The starting design is a 92-residue minibinder set against ferrous iron transport protein A from Eubacteriales, with its first helix and fourth strand making most of the contacts.

The target sequence is MLKLNECAIGGRYVVDSVQVDEGITRRLEALGVNEGTPVNILNKKGSGSVIIKVRGTRLALGKRLSDGITVREEHGV

The starting binder sequence is GEEVLYEILLELEDNDVDYKDEKALKKVVKKFLKDNDMTLVSFKKKKDKKFKDKGELEYYIILEEDGNLVKVKMKITPSSDGSAIMEATYLN

Predicted structure:
Amino acid sequence: MLKLNECAIGGRYVVDSVQVDEGITRRLEALGVNEGTPVNILNKKGSGSVIIKVRGTRLALGKRLSDGITVREEHGV
Amino acid sequence: GEEVLYEILLELEDNDVDYKDEKALKKVVKKFLKDNDMTLVSFKKKKDKKFKDKGELEYYIILEEDGNLVKVKMKITPSSDGSAIMEATYLN
Repeated sequence: MLKLNECAIGGRYVVDSVQVDEGITRRLEALGVNEGTPVNILNKKGSGSVIIKVRGTRLALGKRLSDGITVREEHGV
Repeated sequence: GEEVLYEILLELEDNDVDYKDEKALKKVVKKFLKDNDMTLVSFKKKKDKKFKDKGELEYYIILEEDGNLVKVKMKITPSSDGSAIMEATYLN
């Protein structure tokens, strides 16, 4: 289990959980970000904010939001 | 180029700006652009009296890089904890 802000820049991951307020959850879902969604990490800062790419769209997520999203590495066996 | 859009978004988060405070946002963006050899030409909040308060903020930015004007739309969805989802796109 990794928080979104713990991921490596350039890495590809799959969303495992989204634990943020309901309004943000709905917005993320409208942008295609939910459990099972593959995401790429484009950039991040040590403060915890992250730029991701999902379904061709680039999003910036602040530290508190990136702390509330967990991912796993994109791979099965 | 496109990297500057991402860096602007990250810079806003690092400065803990109130996303509803257009003046504060403009100040951070202006300083960031100047520090990266660019110039802020215009920074405006979208005026939409009929559709206000949808929980989403839109700002239109015109900047100059190497004599070229670049137009950007910045969309911000603030969260209750002071953070945000932010999205920036080029306009032609």

The structures described here are computed, and every change in binding is a prediction rather than a measurement.

The binder's first helix lies across the target's strands, with Y6, L9 and L10 gathered around the target's I51. On either side, the binder's E2 and D14 form salt bridges with the target's R58 and K45. The binder's fourth strand runs along the target's backbone, with A84 and M86 hydrogen bonding to the target's G62 and A60. Between these two, the binder's I85 reaches toward a target helix carrying I24, R27 and L28. Each variant is built on the best design so far, the incumbent, and compared with it.

Following M86Y, predicted binding to the target is reduced. The binder's tyrosine keeps the backbone hydrogen bond to the target's A60 but loses methionine's packing against it. The neighbouring backbone bond, from the binder's A84 to the target's G62, also goes. A rigid ring may fit poorly here and disturb the pairing of the strands. The starting design remains the incumbent.

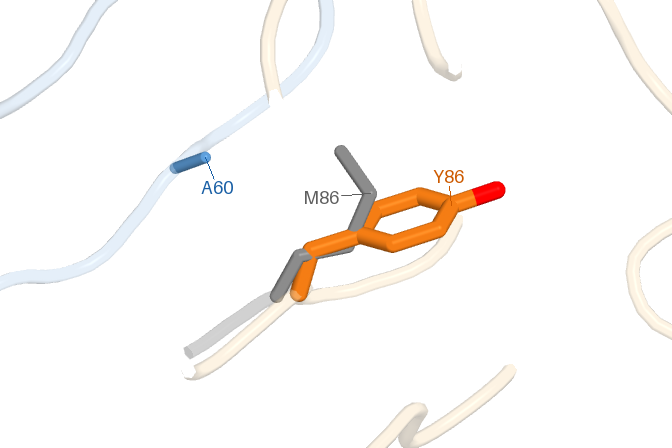
The M86Y replacement beside the target's A60, with the old side chain gray, the new one orange and target residues blue. Throughout, dashed lines are the polar contacts of just the one model drawn; a bond that most other predictions lack is treated as absent in the text.

For Y6F with M86R, the predicted outcome is a loss of affinity. The pair removes the hydroxyl from the binder's Y6, which hydrogen bonds to the target's R58, and puts a positive charge where methionine meets the target's A60. The model cannot place this variant with confidence, so its contacts are unknown, and neither replacement can be blamed alone. Both are dropped.

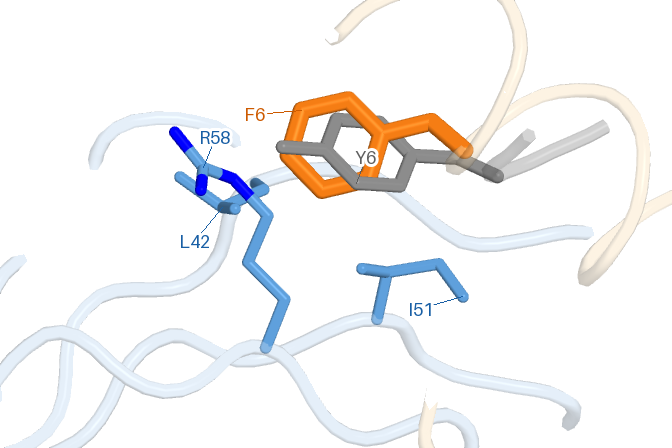
The Y6F replacement, with the target's L42, I51 and R58.

The outcome of M86A for engagement of the target is, by prediction, essentially no change. Like tyrosine, alanine gives up the packing on the target's A60 and keeps the backbone bond, but this time the binder's A84 stays bonded too. The comparison suggests that backbone pairing matters more here than side-chain contact, and that extra bulk is the hazard. The incumbent keeps its methionine.

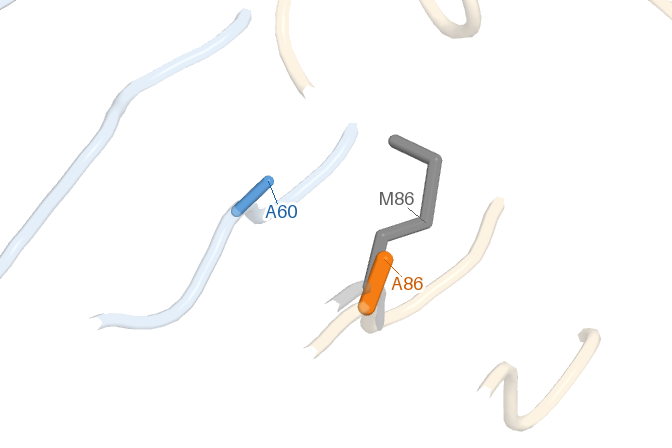
The M86A replacement next to the target's A60.

The variant carrying E7L and M86F, modelled with the target, seems a weaker binder. In the incumbent, E7 on the first helix only grazes the target's N43, while M86 rests on the target's A60. No reliable arrangement emerges for the variant. The result would fit a dislike of rings at position 86, though the leucine could also be responsible, and neither is kept.

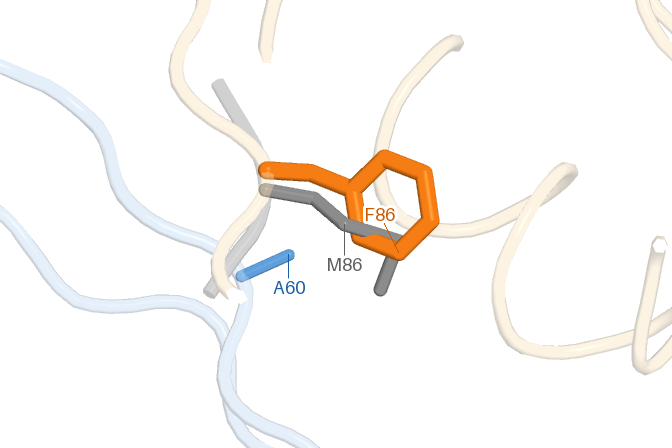
The M86F replacement, shown with the target's A60.

After E56D, predicted binding is about the same. Glutamate on the binder's second strand forms a salt bridge with the target's R27, whereas aspartate, one carbon shorter, hardly reaches it. That bridge seems to contribute little, perhaps because water competes well for charges at the edge of an interface. The incumbent stands.

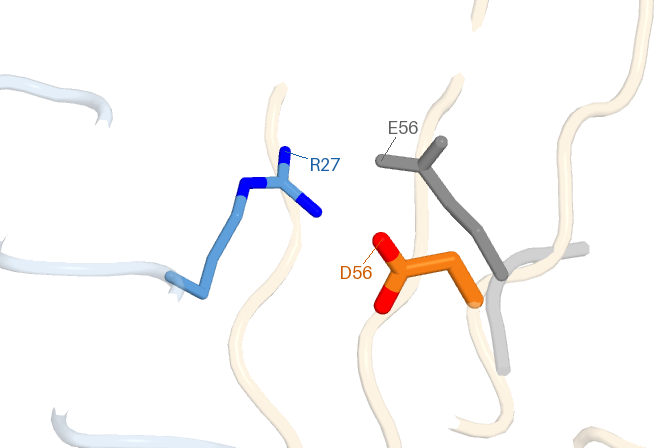
The E56D replacement and the target's R27.

For D14Q, the prediction is a loss of affinity. The binder's aspartate, late in the first helix, pairs with the target's K45 and hydrogen bonds to S47 in a target loop. Glutamine is longer and neutral, so it cannot form the salt bridge. However, the modelled complex is too uncertain to show whether that causes the loss. Aspartate stays.

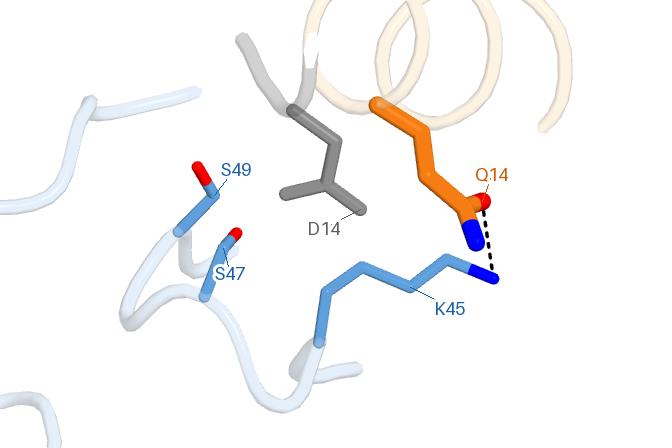
The D14Q replacement near the target's K45, S47 and S49.

The computed outcome of E87F for engagement of the target is a loss. Glutamate on the binder's fourth strand lies against the target's T57 and L59, while phenylalanine leaves both and only brushes the target's R58. The ring apparently cannot settle where the flexible chain does, a reminder that a more hydrophobic residue does not always pack better. It is not retained.

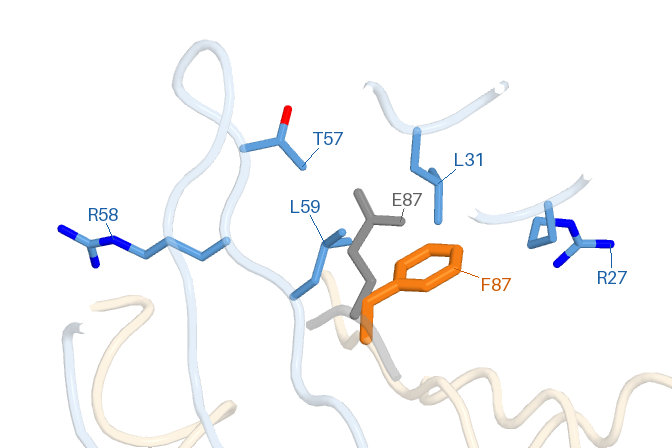
The E87F replacement among the target's R27, L31, T57, R58 and L59.

The L9F variant, modelled in complex with the target, appears to be a stronger binder. Leucine on the binder's first helix touches the target's I51 and A60, whereas phenylalanine extends over A60, L61 and G62. Alanine and glycine leave a shallow surface that plausibly suits a flat ring.

The binder's Y6 also shifts. It leaves the target's L42, packs on L59 and A60, and now hydrogen bonds to the backbone of R58. This variant becomes the incumbent.

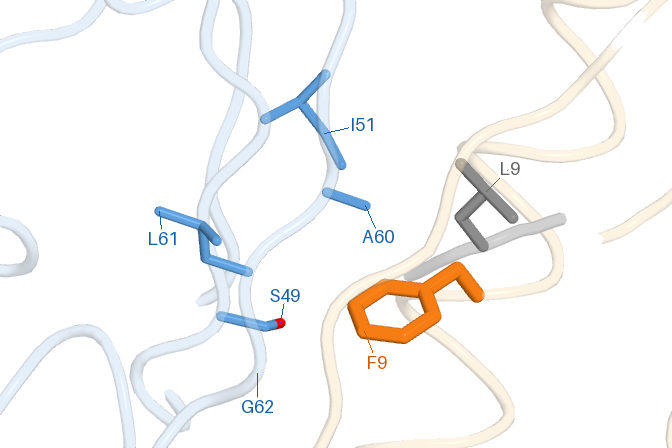
The L9F replacement, with the target's S49, I51, A60, L61 and G62.

Following P78F, predicted binding is enhanced. Both residues, on the binder's third strand, make only glancing contact with the target's I24, so direct packing does not explain the gain. Elsewhere, the binder's L10 picks up the target's K44 and V50, while its E2 and D14 lose their salt bridges and F9 slips off the target's L61. Proline lacks a backbone NH and often suits strands poorly, so removing it may help the binder's own sheet. P78F joins L9F in the incumbent.

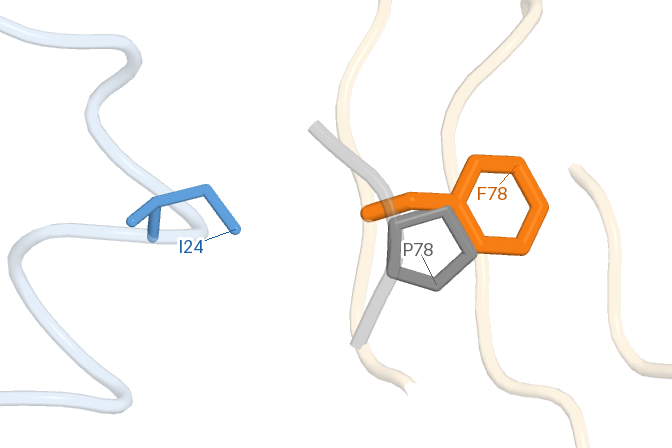
The P78F replacement near the target's I24.

For L10D, the predicted outcome is no real change in affinity. The binder's leucine nestles among the target's N43, K44, K45, S49, V50 and I51. Aspartate keeps only the packing on K45, but hydrogen bonds to the target's S47, including its backbone, while the binder's E7 gains a salt bridge to K45. In this partly polar patch, the new bonds may make up for the lost packing. Leucine is retained.

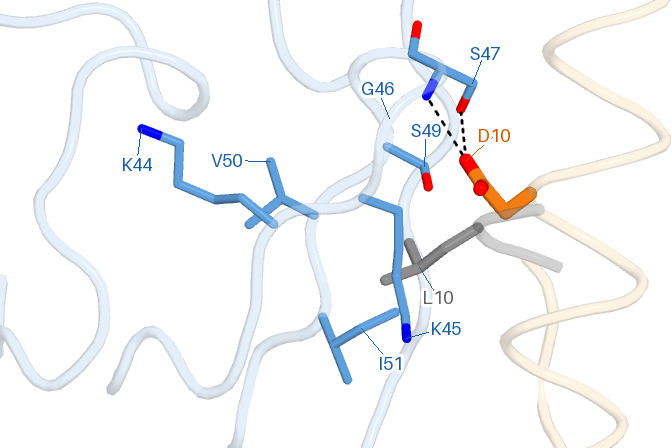
The L10D replacement, with the target's K44, K45, G46, S47, S49, V50 and I51.

The outcome of T77F for engagement of the target is a predicted loss. Threonine on the incumbent's third strand is at the margin of the target's I24 and R27, and phenylalanine packs against R27. Salt bridges also appear along the binder's first helix, although its L10 loses the target's K44. These mostly added contacts give no clear reason for the decline, and threonine stays.

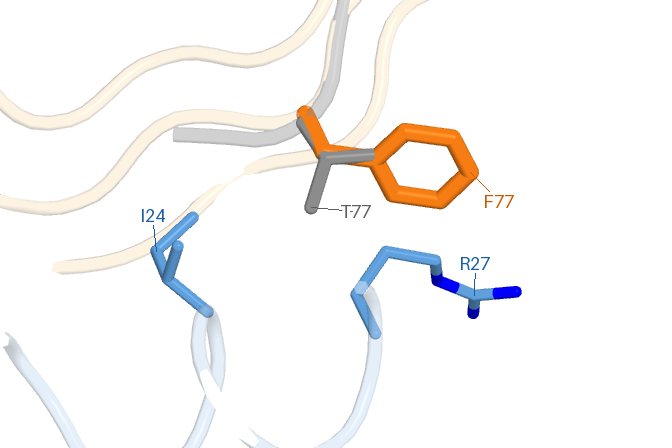
The T77F replacement beside the target's I24 and R27.

Modelled with the target, the variant combining K54L and I85Y looks like a stronger binder. On the binder's second strand, lysine's salt bridge to the target's D21 gives way to leucine packing on the target's G23, I24 and R27. On the fourth strand, tyrosine keeps isoleucine's contacts with the target's I24, R27, L28, L61 and L65, and reaches L31 as well.

The target's R27 also changes partner, from the binder's E87 to its E56. Both replacements cover more of the same largely hydrophobic helix face, which probably explains the gain, but their shares cannot be separated. Both enter the incumbent.

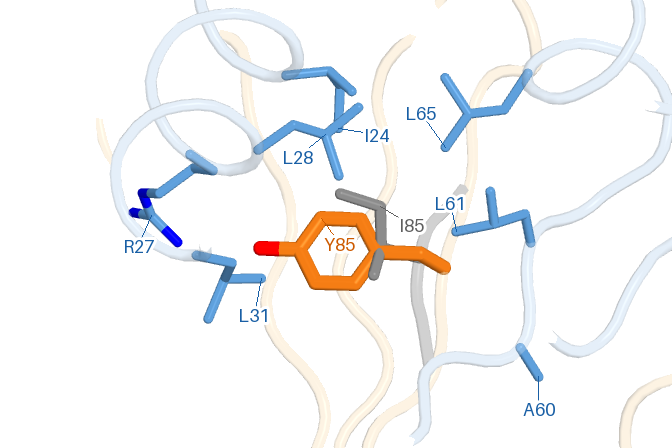
The I85Y replacement among the target's I24, R27, L28, L31, A60, L61 and L65.

With E2R and D14Y together, predicted binding is essentially unaltered. Binder position 2 has no lasting contact with the target as either residue. Tyrosine at 14 keeps the packing on the target's K45 but loses the hydrogen bond to S47, and the binder's E3 gains a salt bridge to the target's R58. Aspartate therefore seems dispensable in this setting, so the earlier glutamine result is no proof that position 14 needs a charge. The incumbent is unchanged.

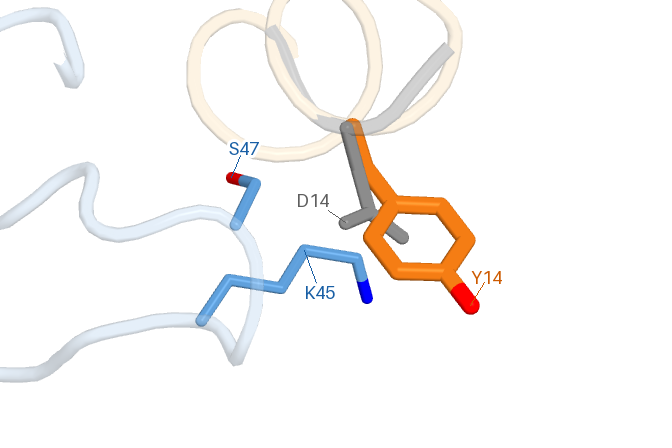
The D14Y replacement with the target's K45 and S47.

For L10W, the prediction is a large loss of affinity. Despite its size, the binder's tryptophan keeps only K45, S49 and I51 on the target, losing N43, K44 and V50. One helical turn away, the binder's Y6 loses its hold on the target's R58 and L59. Since the small aspartate is tolerated, the likely problem is bulk, which may prop the helix away from the target. Leucine stays.

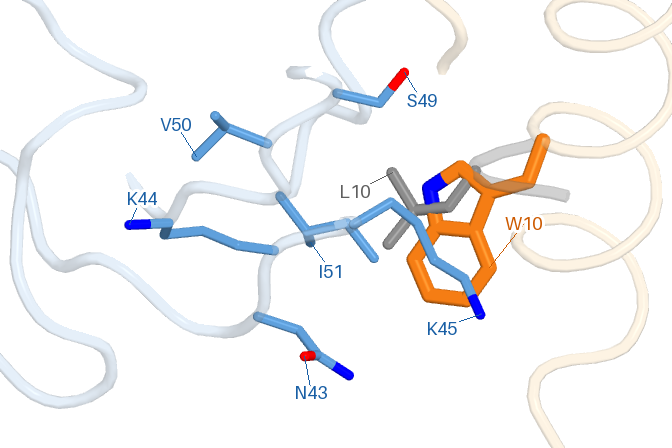
The L10W replacement, with the target's N43, K44, K45, S49, V50 and I51.

The expected outcome of Y6W for engagement of the target is no appreciable change. The binder's tryptophan reproduces tyrosine's packing on the target's I51, R58, L59 and A60, along with the hydrogen bond to the R58 backbone. Extra contacts from the binder's E2 and E3 bring no evident benefit. Either ring, each with a hydrogen bond donor, seems to serve, and tyrosine is kept.

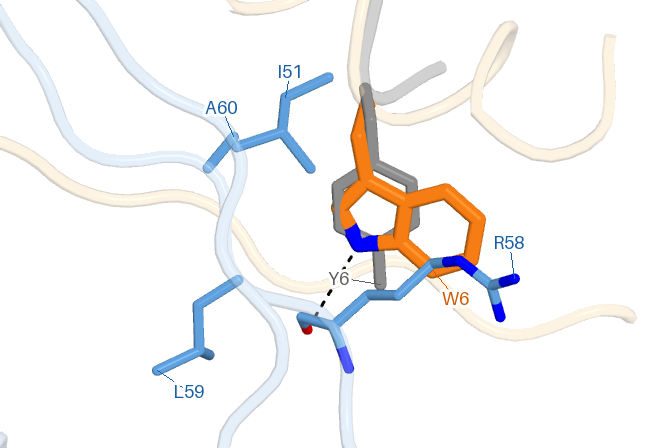
The Y6W replacement against the target's I51, R58, L59 and A60.

The E3K variant, modelled in the complex, seems no different as a binder. Glutamate near the start of the binder's first helix scarcely meets the target's R58. Lysine packs against it but brings two positive charges close together. The effects may cancel, or this end of the helix may simply matter little. The incumbent stands.

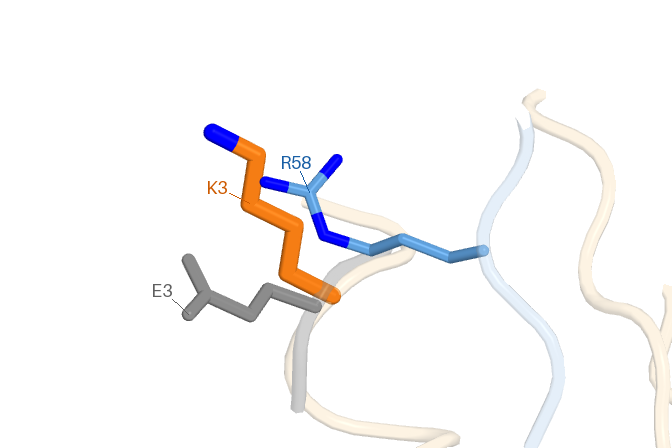
The E3K replacement beside the target's R58.

After F9Y, predicted binding is much as before. The binder's tyrosine still covers the target's A60 and G62, though it no longer touches L61, and its hydroxyl finds no partner on the target. The shared ring seems to be the useful part, and phenylalanine remains.

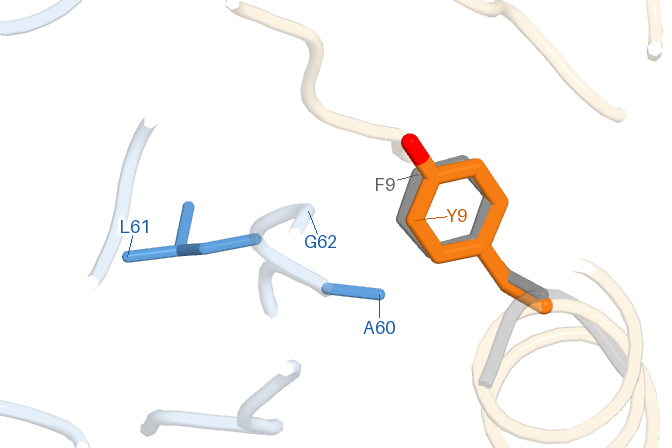
The F9Y replacement over the target's A60, L61 and G62.

For S83H, the predicted outcome is little change in affinity. Serine on the binder's fourth strand touches the target's I24, while histidine reaches V20, R64 and L65 instead. Meanwhile, the binder's S79 and D81 lose contacts with the target's D21, which may offset the wider packing. The replacement is not carried forward.

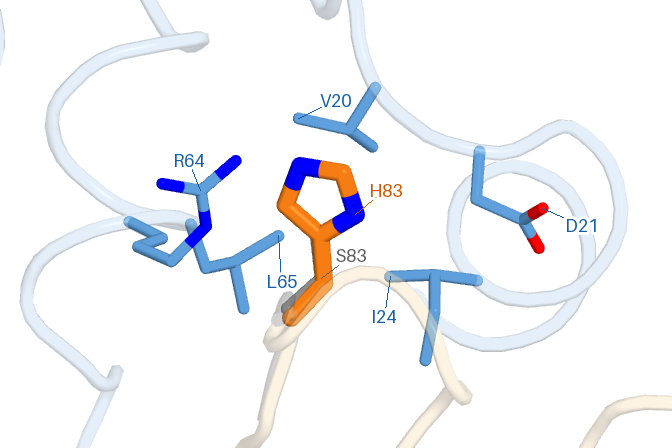
The S83H replacement among the target's V20, D21, I24, R64 and L65.

The best design overall carries L9F, P78F, K54L and I85Y. It is predicted to bind far better than the starting design, and its interface is modelled with confidence.

Its sequence is GEEVLYEIFLELEDNDVDYKDEKALKKVVKKFLKDNDMTLVSFKKKKDKKFKDLGELEYYIILEEDGNLVKVKMKITFSSDGSAYMEATYLN

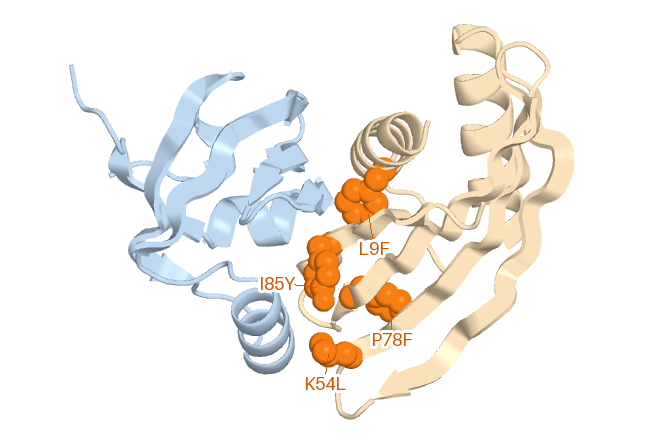
The whole final complex, with the target pale blue, the binder pale orange and the side chains that differ from the start as orange spheres.

The predictions favor a binder that pairs its backbone with the target's A60 and G62 through positions 84 and 86, and packs on both sides of that pairing. On the helix side of the binder, they favor a hydrogen-bonding aromatic at 6 near the target's R58, a flat ring at 9 over its A60 and G62, and a modest side chain at 10, either leucine or aspartate. On the other side, they favor leucine at 54 together with tyrosine at 85, covering the target's helix from G23 to L31. Phenylalanine is preferred to proline at 78, though it makes almost no contact.

Charges at binder positions 2, 3 and 56 appear to count for little, and aspartate at 14 is worth keeping over glutamine. Above all, the predictions argue against misplaced bulk: tyrosine at 86, phenylalanine at 77 or 87, and especially tryptophan at 10.